# Mutational analysis of a minibinder against a snake C-type lectin domain

The target is a C-type lectin domain-containing protein from snakes (Serpentes).

Target sequence: MEWNKGANGTTAGTNPRRSVPSNHKKDMIKCPPVTCPLDWIAHQGHCYKLSREEKNWNESQNFCILHNASLAKITDEEMDFVTMLTRNHVFWIGLKREPDQSWKWLDGSNATLKVRGKGEDCAFLHDDATASAGRCSNEHRYICKKNDPKRS

Starting minibinder sequence: PPPPPPPPGDPDYHIAIMMRYAREEKEQRRRGRSVTLQDVLTPEEYRYLQAKLRQNPALREVLQ

In silico complex, binder last:
Amino acid sequence: MEWNKGANGTTAGTNPRRSVPSNHKKDMIKCPPVTCPLDWIAHQGHCYKLSREEKNWNESQNFCILHNASLAKITDEEMDFVTMLTRNHVFWIGLKREPDQSWKWLDGSNATLKVRGKGEDCAFLHDDATASAGRCSNEHRYICKKNDPKRS
Amino acid sequence: PPPPPPPPGDPDYHIAIMMRYAREEKEQRRRGRSVTLQDVLTPEEYRYLQAKLRQNPALREVLQ
């Protein structure tokens, strides 16, 4: 797109493109910051999707990846917010391990919450902020998290 | 200690309202009581939250 460059490209309210003739200022529309998808929840620089459908852990992660997200890493700071959202349900989160290895978030960092139970390698979150080990083939609701494009 | 709630106009203001309601609802439920949004929120907060819920159905489902 071509146009006369205007003073834009700052925070909200600037941009440069060309198409059908119109008001010159209108032709210089800056693309607005992309916000979280409509059915996702924006909070403190992230977008969250809490599914209503259930999938196994791998299917859940694949869905999140398809939407440019991942199963959620949940910090202590965001735990109250997340448990408000998960009321009365359990949700797969981005906490997994190799057999007989320590629990790790999908970004490779060490687990920051205790995972109860033994013998299983995927973790799901309860609405009381505790996590449990579960068979990765079981179906649960899941939480996707990504950076808010507007605030990341 | 938790940080002070965001002011009106902050993009997270509706989340702070929802979290305050959720905490109060949980406490009252522990005591065998039920509360509505209107029991906990001022009329201004209630109207503000309802507008946000209309814009995002996922938020509405959380409160149900």

All structures and outcomes below are computational predictions, and none has been tested experimentally.

## Mutant 1

The starting binder, which serves as the first template, receives serine in place of Pro11, asparagine in place of Asp12, leucine in place of Met18 and methionine in place of Glu61. The predicted binding outlook is negative.

Met61 still lies against target Arg52 but cannot form the glutamate's salt bridge. Asp12 rests on target His43 and hydrogen-bonds to the backbone of target Gln44, whereas Asn12 only grazes target Ala42 and His43. Leu18 keeps the contact with target Met84, and Ser11 gives up a marginal one with target Arg151. Removing the acidic side chains is a plausible cause, although the mutations are not separated.

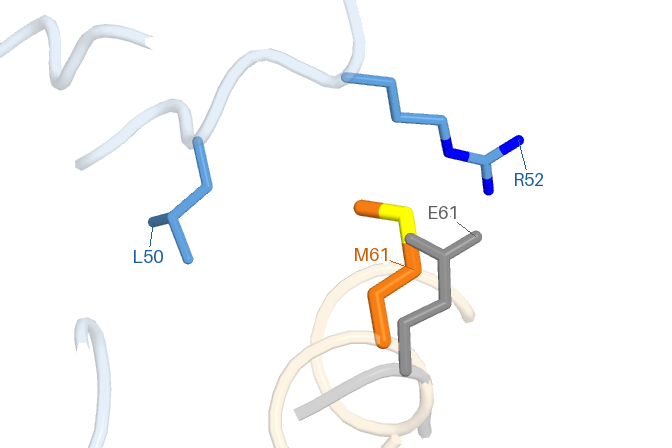
Methionine (orange) in place of Glu61 (gray), with target Leu50 and Arg52 (blue). In every panel, a dashed line is a polar contact in that particular model; the text follows the consensus of the predictions, so the two can differ.

## Mutant 2

This mutant has isoleucine in place of both Met18 and Met19, leucine in place of Glu61 and lysine in place of Gln64. The computed consequence for complex formation is a large loss.

The binder can no longer be placed reliably on the target. In the template, both methionines of helix 1 touch target Met84, and Met19 also reaches target Asp80 and Phe81. Glu61 pairs with target Arg52, and the Gln64 backbone bonds to target Arg87. With several regions altered at once, no single mutation can be blamed.

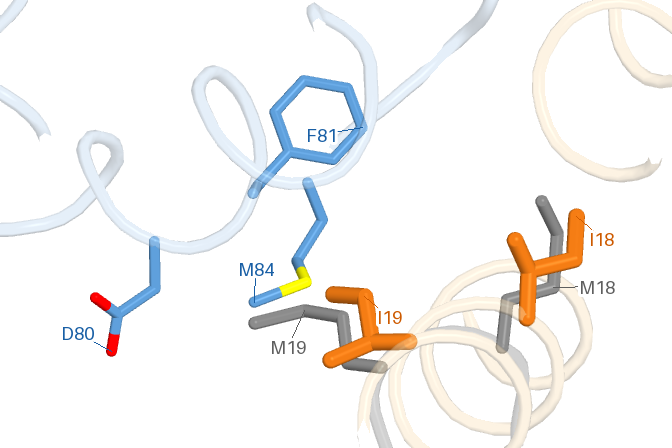
Isoleucine in place of Met18 and Met19, with target Asp80, Phe81 and Met84.

## Mutant 3

With methionine in place of Asn56, the modelled interface is plausibly less stable than the template's.

Asn56, in the loop before helix 3, hydrogen-bonds to the target backbone at Leu38 and Trp40. Met56 makes no lasting contact. Backbone groups call for a polar partner, and a thioether is a poor substitute for an amide, which probably explains the loss.

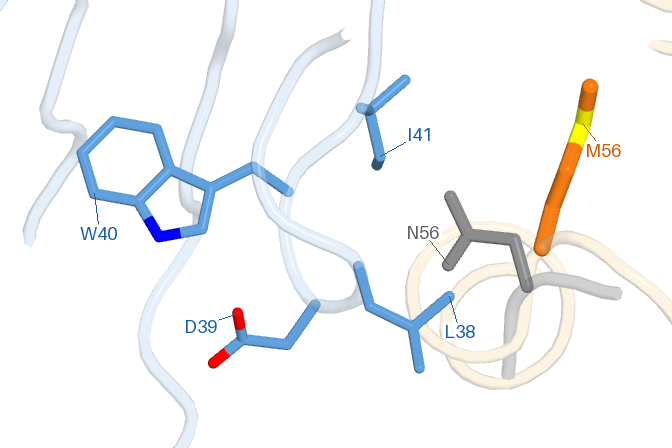
Methionine in place of Asn56, with target Leu38, Asp39, Trp40 and Ile41.

## Mutant 4

Compared with the template, the mutant with leucine in place of Glu61 is predicted to bind more weakly.

Glu61, on helix 3, lies along target Arg52 and forms a salt bridge with it, while the uncharged leucine only brushes that arginine. The hydrogen bond from binder Asp12 to the backbone of target Gln44 also disappears. This single mutation suggests that a hydrophobic side chain cannot replace the charge pairing, which may also contribute to the losses in mutants 1 and 2.

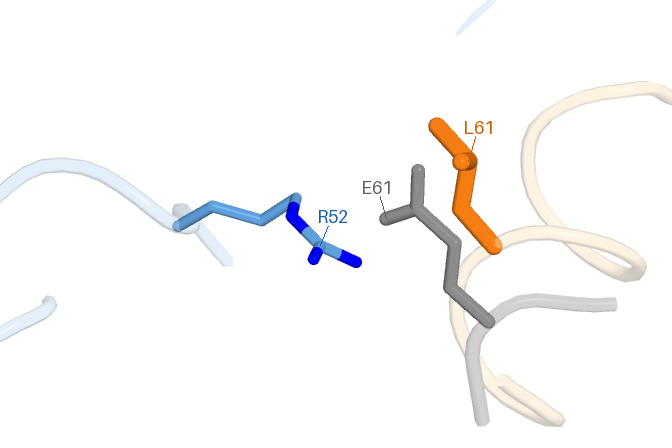
Leucine in place of Glu61, with target Arg52.

## Mutant 5

The mutations are asparagine in place of Arg29, lysine in place of both Ala58 and Glu61, and phenylalanine in place of Gln64. Our calculations indicate that they strongly disfavor complex formation.

No dependable bound structure emerges, so only the template's contacts offer clues. Lys61 would face target Arg52 with a like charge, and Lys58 may crowd the spot where alanine fits against target Asp39 and Ile41. Any relief from removing Arg29, a positive charge near target Arg87, is evidently insufficient.

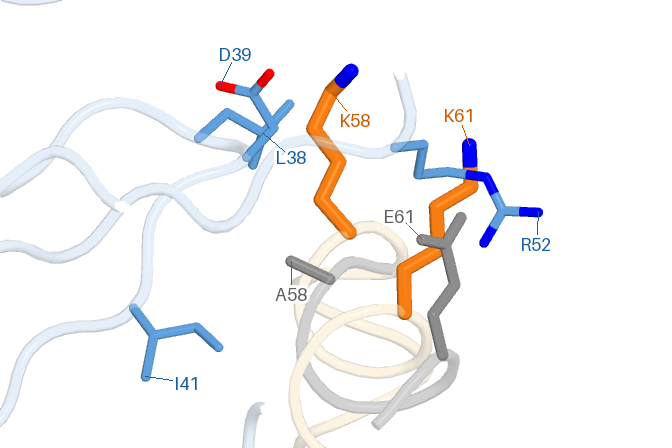
Lysine in place of Ala58 and Glu61, overlaid on the template's pose, with target Asp39, Ile41 and Arg52.

## Mutant 6

For glutamate in place of Asp12, the predicted binding outlook is positive.

This loop residue keeps its contact with target His43 and its hydrogen bond to the backbone of target Gln44. It now also hydrogen-bonds to that histidine and rests against the glutamine. An extra methylene plausibly lets the same charge reach a better position. Elsewhere, binder Arg29 gains a hydrogen bond to target Asn88, while binder Ile15 loses contact with target His43. This mutant becomes the template.

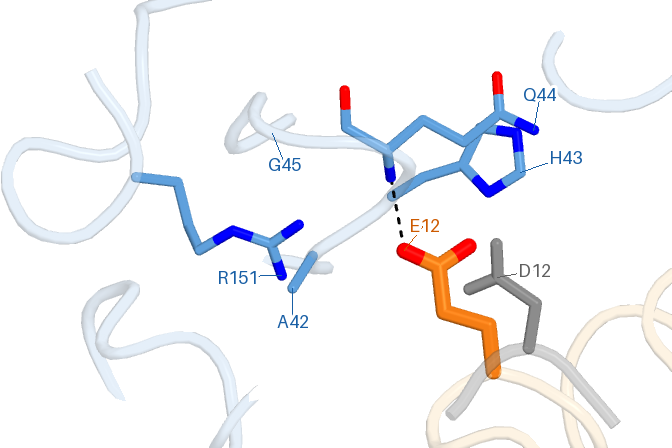
Glutamate in place of Asp12, with target Ala42, His43, Gln44 and Arg151.

## Mutant 7

This mutant carries serine in place of Pro3, arginine in place of Glu12, tyrosine in place of Met19 and proline in place of Glu61. Its interface is expected to be far less stable.

The binding mode becomes uncertain. Arg12 removes the carboxylate facing target His43 and Gln44, and Tyr19 may be too bulky beside target Asp80, Phe81 and Met84. Glu61 only skims target Arg52 in this template, but proline could distort helix 3. Pro3 has no persistent contact to lose.

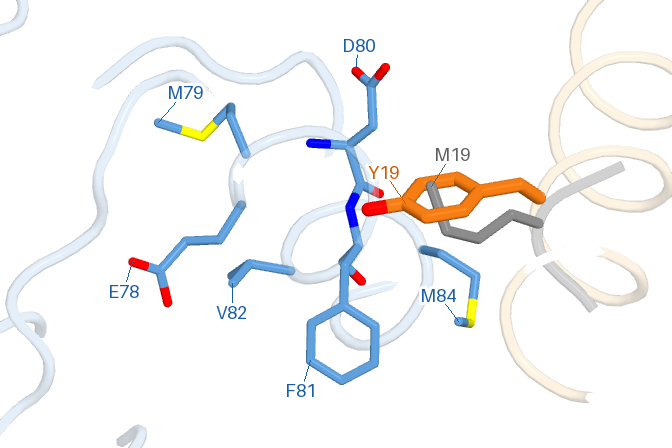
Tyrosine in place of Met19, overlaid on the template's pose, with target Asp80, Phe81 and Met84.

## Mutant 8

Here the binder has isoleucine in place of Met19, histidine in place of Tyr48 and glutamate in place of Gln55. Relative to the template, it is predicted to bind more tightly.

Like the methionine, Ile19 sits against target Asp80, Phe81 and Met84. On helix 2, position 48 has no regular target partner before or after, and Glu55 loses a faint contact with target Leu38. The contacts do not explain the gain, and no mutation can be credited alone. All three pass into the new template.

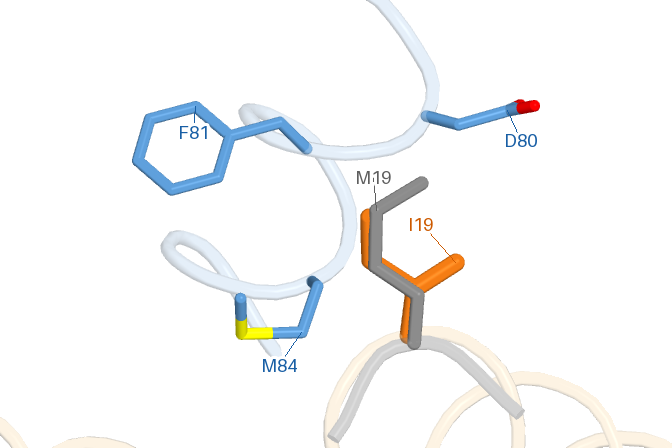
Isoleucine in place of Met19, with target Asp80, Phe81 and Met84.

## Mutant 9

Our calculations indicate that tryptophan in place of Val62 disfavors complex formation.

Val62, on helix 3, nestles against target Met84 and Leu85, and its backbone bonds to target Arg87. Trp62 touches all of these residues but hydrogen-bonds to the backbone of target Met84 instead. Meanwhile, binder Glu25, Arg29 and Ala58 lose their respective interactions with target Arg87, Asn88 and Asp39. The large indole seems to be accommodated at the expense of the surrounding interface.

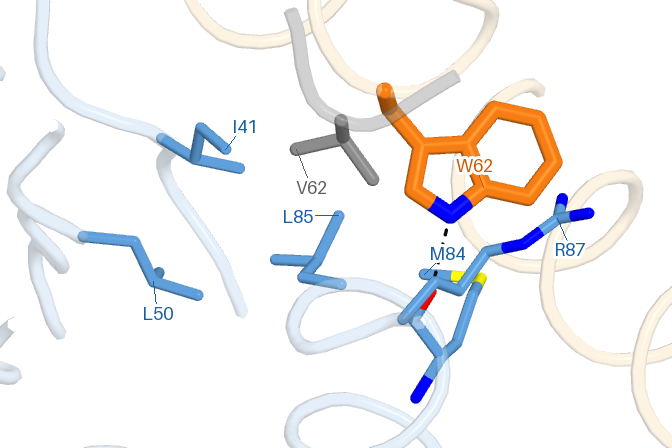
Tryptophan in place of Val62, with target Ile41, Met84, Leu85 and Arg87.

## Mutant 10

The binder receives histidine in place of Glu12, glutamine in place of Leu63 and aspartate in place of Gln64. The predicted consequence for complex formation is a large loss.

No trustworthy arrangement of the two chains is found. In the template, Leu63 bonds to target Arg87 through its backbone, and Gln64 hardly reaches that residue. Glu12 is much more engaged, at target His43 and Gln44, so its replacement is the leading suspect, though an unproven one.

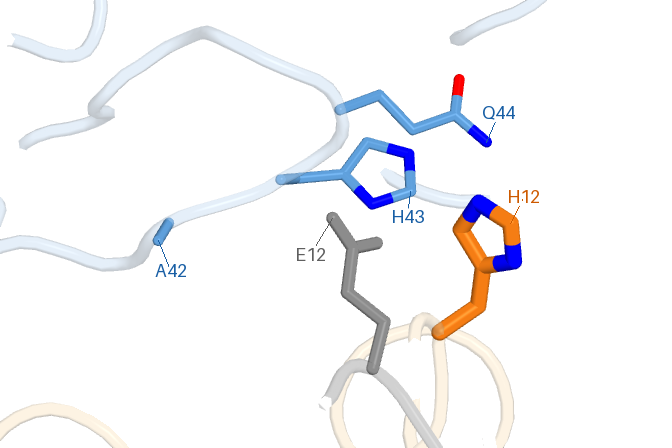
Histidine in place of Glu12, overlaid on the template's pose, with target Ala42, His43 and Gln44.

## Mutant 11

With histidine in place of Glu12 and tryptophan in place of both Leu59 and Glu61, the modelled interface is plausibly much less stable.

The new contacts cannot be assigned with confidence. Besides losing the carboxylate at position 12, the binder must fit two indoles on helix 3, where Leu59 meets target Ile41 and Glu61 meets target Arg52. Crowding may therefore compound a loss of hydrogen bonding.

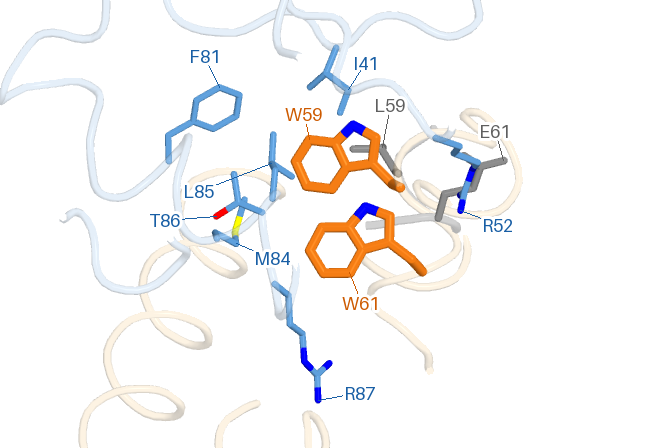
Tryptophan in place of Leu59 and Glu61, with target Ile41, Arg52, Phe81 and Met84.

## Mutant 12

This mutant has threonine in place of both Glu12 and Ile15, lysine in place of Arg23 and serine in place of Arg29. Against the template, its predicted binding is far weaker.

Its position on the target is unresolved. Every replaced residue has a role in the template: Glu12 bonds to target His43 and Gln44, Ile15 leans on target Phe81, Arg23 forms a salt bridge with target Asp80, and Arg29 bonds to target Asn88. The replacements are all smaller and may fail to reach these partners.

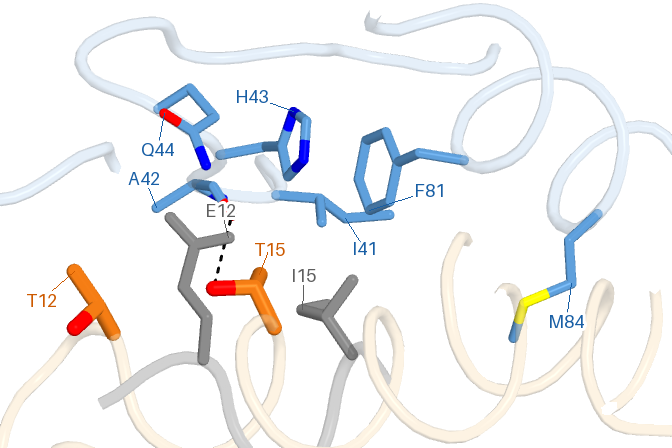
Threonine in place of Glu12 and Ile15, with target His43, Gln44 and Phe81.

## Mutant 13

The mutations are lysine in place of Glu12 and glutamate in place of both Met18 and Leu59. According to our calculations, they strongly disfavor complex formation.

No well-defined complex results. Met18 and Leu59 cover target Met84 and Ile41, respectively, and carboxylates on those nonpolar surfaces would probably shed water without finding compensating partners. Lys12 also reverses the charge next to target His43. Any of these mutations could be responsible.

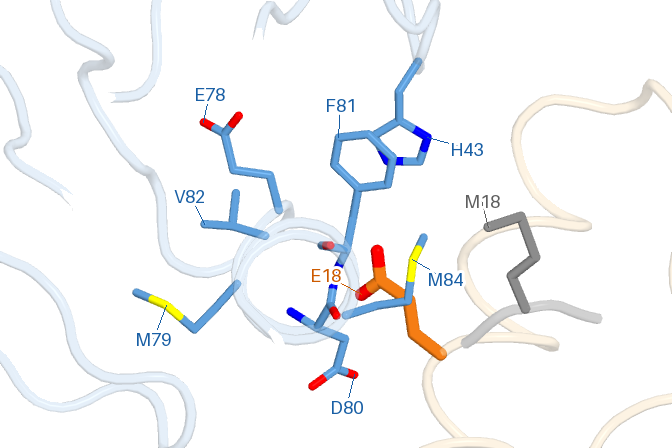
Glutamate in place of Met18, overlaid on the template's pose, with target Asp80, Phe81 and Met84.

## Mutant 14

The binder receives aspartate in place of Pro5, leucine in place of Ile17, glutamate in place of Gln50 and methionine in place of Leu53. The computed binding outlook is positive.

Position 5 lies in the N-terminal loop, 17 in helix 1, and 50 and 53 in helix 2. None holds a sustained contact with the target before or after mutation, so the contacts leave the gain unexplained. An indirect effect on the binder's own fold is possible. The template now includes all four mutations.

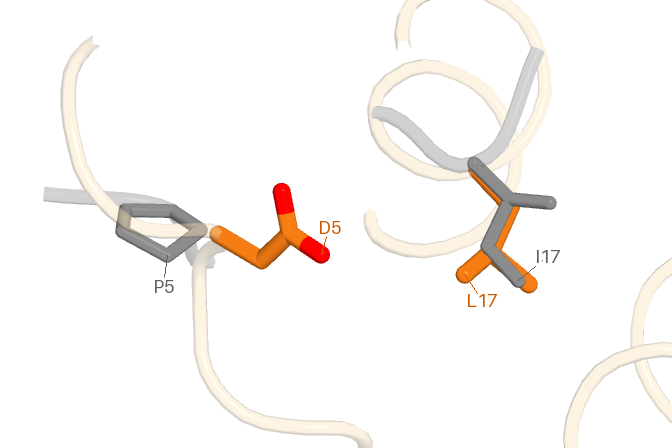
Aspartate in place of Pro5 and leucine in place of Ile17, with no target residue near enough to be drawn.

## Mutant 15

With tryptophan in place of Leu63, the interface is predicted to be less stable.

Leu63, at the end of helix 3, offers a backbone hydrogen bond to target Arg87. Trp63 instead lies against target Met84 and Arg87 and bonds to the methionine's backbone. However, binder Glu61 no longer rests on target Arg52, and binder Val62 loses its backbone bond to target Arg87. As in mutant 9, a bulky ring appears to gain local contact while displacing other residues.

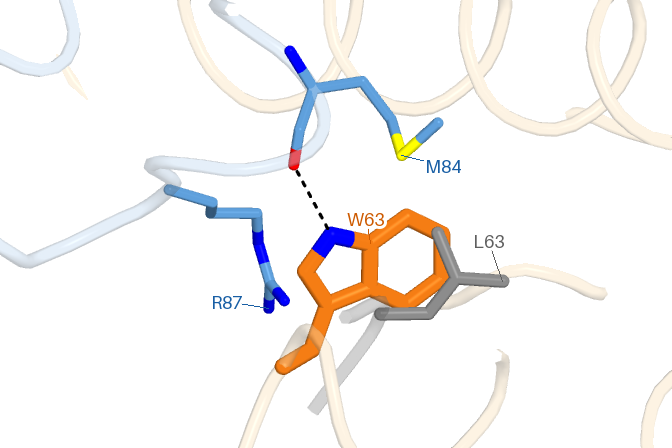
Tryptophan in place of Leu63, with target Met84 and Arg87.

## Mutant 16

This mutant carries methionine in place of Glu12, proline in place of Glu25 and glutamine in place of Glu61. It is expected to bind far more weakly than the template.

The prediction settles on no reliable binding mode. Each mutation removes an interfacial carboxylate: Glu12 hydrogen-bonds to target His43 and Gln44, while Glu25 and Glu61 form salt bridges with target Arg87 and Arg52, respectively. These losses probably act together, and proline may also kink helix 1.

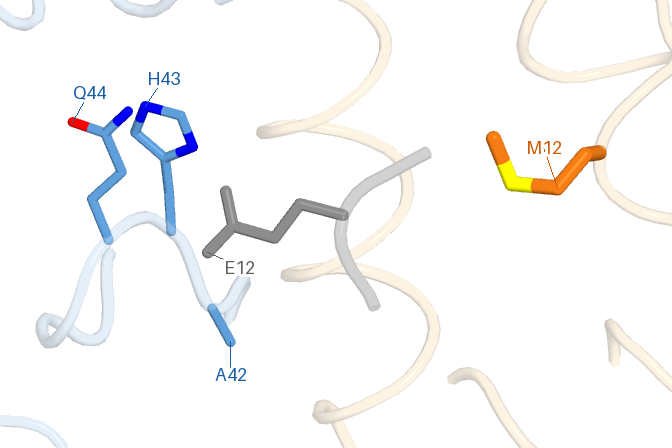
Methionine in place of Glu12, overlaid on the template's pose, with target Ala42, His43 and Gln44.

## Mutant 17

Our calculations indicate that arginine in place of Ile19 strongly disfavors complex formation.

Arg19 forms a salt bridge with target Asp80 and still touches target Met84, but it leaves target Phe81. Other contacts rearrange: binder Val62 moves from target Met84 to Ile41, and binder Glu12 stops resting on target Gln44. New hydrogen bonds join binder Lys26 to the backbone of target Asp127 and the binder's Gln64 backbone to target Arg87, and binder Arg29 no longer sits close to that like charge. None of this compensates, suggesting that nonpolar fit at position 19 matters more than an added charge pair.

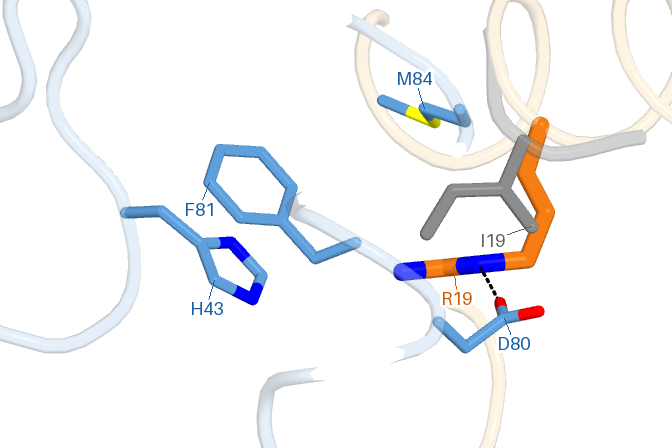
Arginine in place of Ile19, with target His43, Asp80, Phe81 and Met84.

## Mutant 18

For leucine in place of Ile19, the predicted consequence for complex formation is a loss.

Leu19 retains target Phe81 and Met84 but loses contact with target Asp80. Binder Val62 again shifts from target Met84 to Ile41, and it gives up its backbone bond to target Arg87, while binder Lys26 gains a bond to the backbone of target Asp127. Since leucine and isoleucine are isomers, shape seems to matter here as well as hydrophobicity.

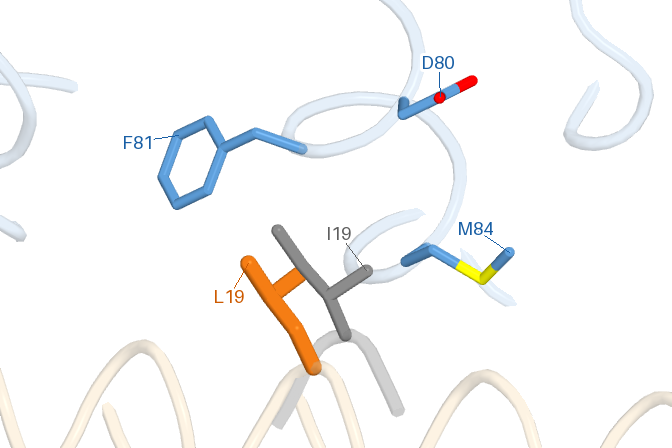
Leucine in place of Ile19, with target Asp80, Phe81 and Met84.

## Mutant 19

With histidine in place of Glu12, glutamine in place of Leu59 and tyrosine in place of Leu63, the modelled interface is plausibly far less stable.

The bound structure is too uncertain to interpret. His12 removes the carboxylate beside target His43, Gln59 would offer a polar amide to hydrophobic target Ile41, and Tyr63 adds a ring where tryptophan is already disfavored. Their separate contributions are unknown.

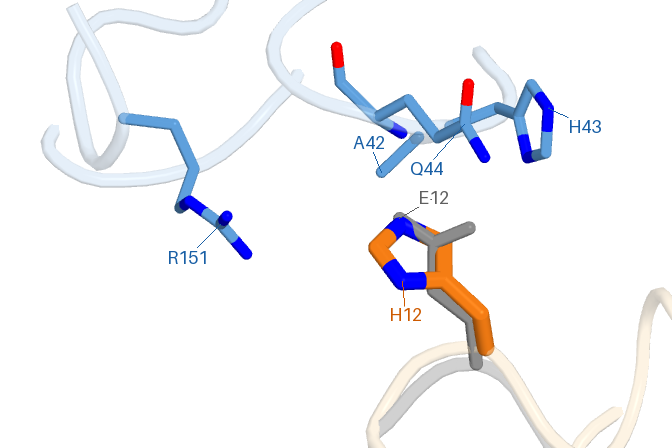
Histidine in place of Glu12, overlaid on the template's pose, with target Ala42, His43, Gln44 and Arg151.

## Final design

The best design is mutant 14, which is predicted to be far better than the starting binder and has a confidently modelled interface. It carries Glu12 from mutant 6; Ile19, His48 and Glu55 from mutant 8; and its own Asp5, Leu17, Glu50 and Met53.

Final sequence: PPPPDPPPGDPEYHIALMIRYAREEKEQRRRGRSVTLQDVLTPEEYRHLEAKMRENPALREVLQ

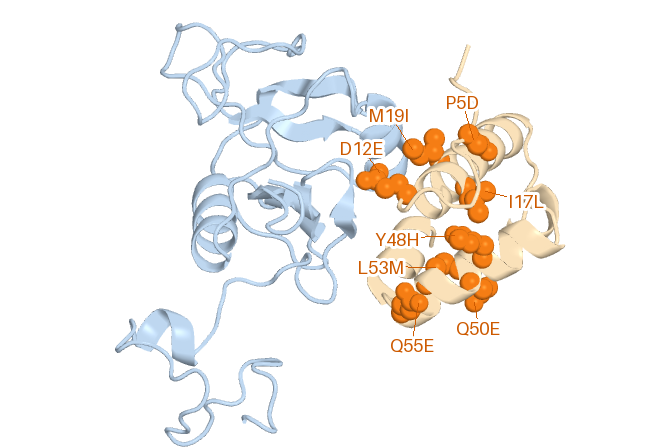
The final complex, with the target in pale blue, the binder in pale orange and the side chains that differ from the start as orange spheres.

## What the target wants from a binder

The predictions favor a nonpolar core of small to medium side chains. Binder Ile15, Met18, Ile19 and Ala22 cover the patch formed by target Phe81 and Met84, while binder Ala58, Leu59 and Val62 cover target Ile41, Met84 and Leu85. At position 19, isoleucine is preferred to leucine and strongly preferred to arginine.

Around this core they favor matched polar partners. Binder Glu12, facing target His43 and Gln44, is the only improvement traced to a single mutation. Every mutant replacing it fares far worse, although each carries other mutations too. Binder Asn56 supplies an amide for the target backbone, and binder Arg23, Glu25 and Glu61 pair with target Asp80, Arg87 and Arg52, respectively. The binder backbone at positions 62 and 63 also holds target Arg87.

The predictions argue against tryptophan at binder position 62 or 63 and against hydrophobic replacements for Asn56 or Glu61. Less directly, they discourage charges in the nonpolar core and prolines in the contacting helices. A new contact is best judged together with what it displaces elsewhere in the interface.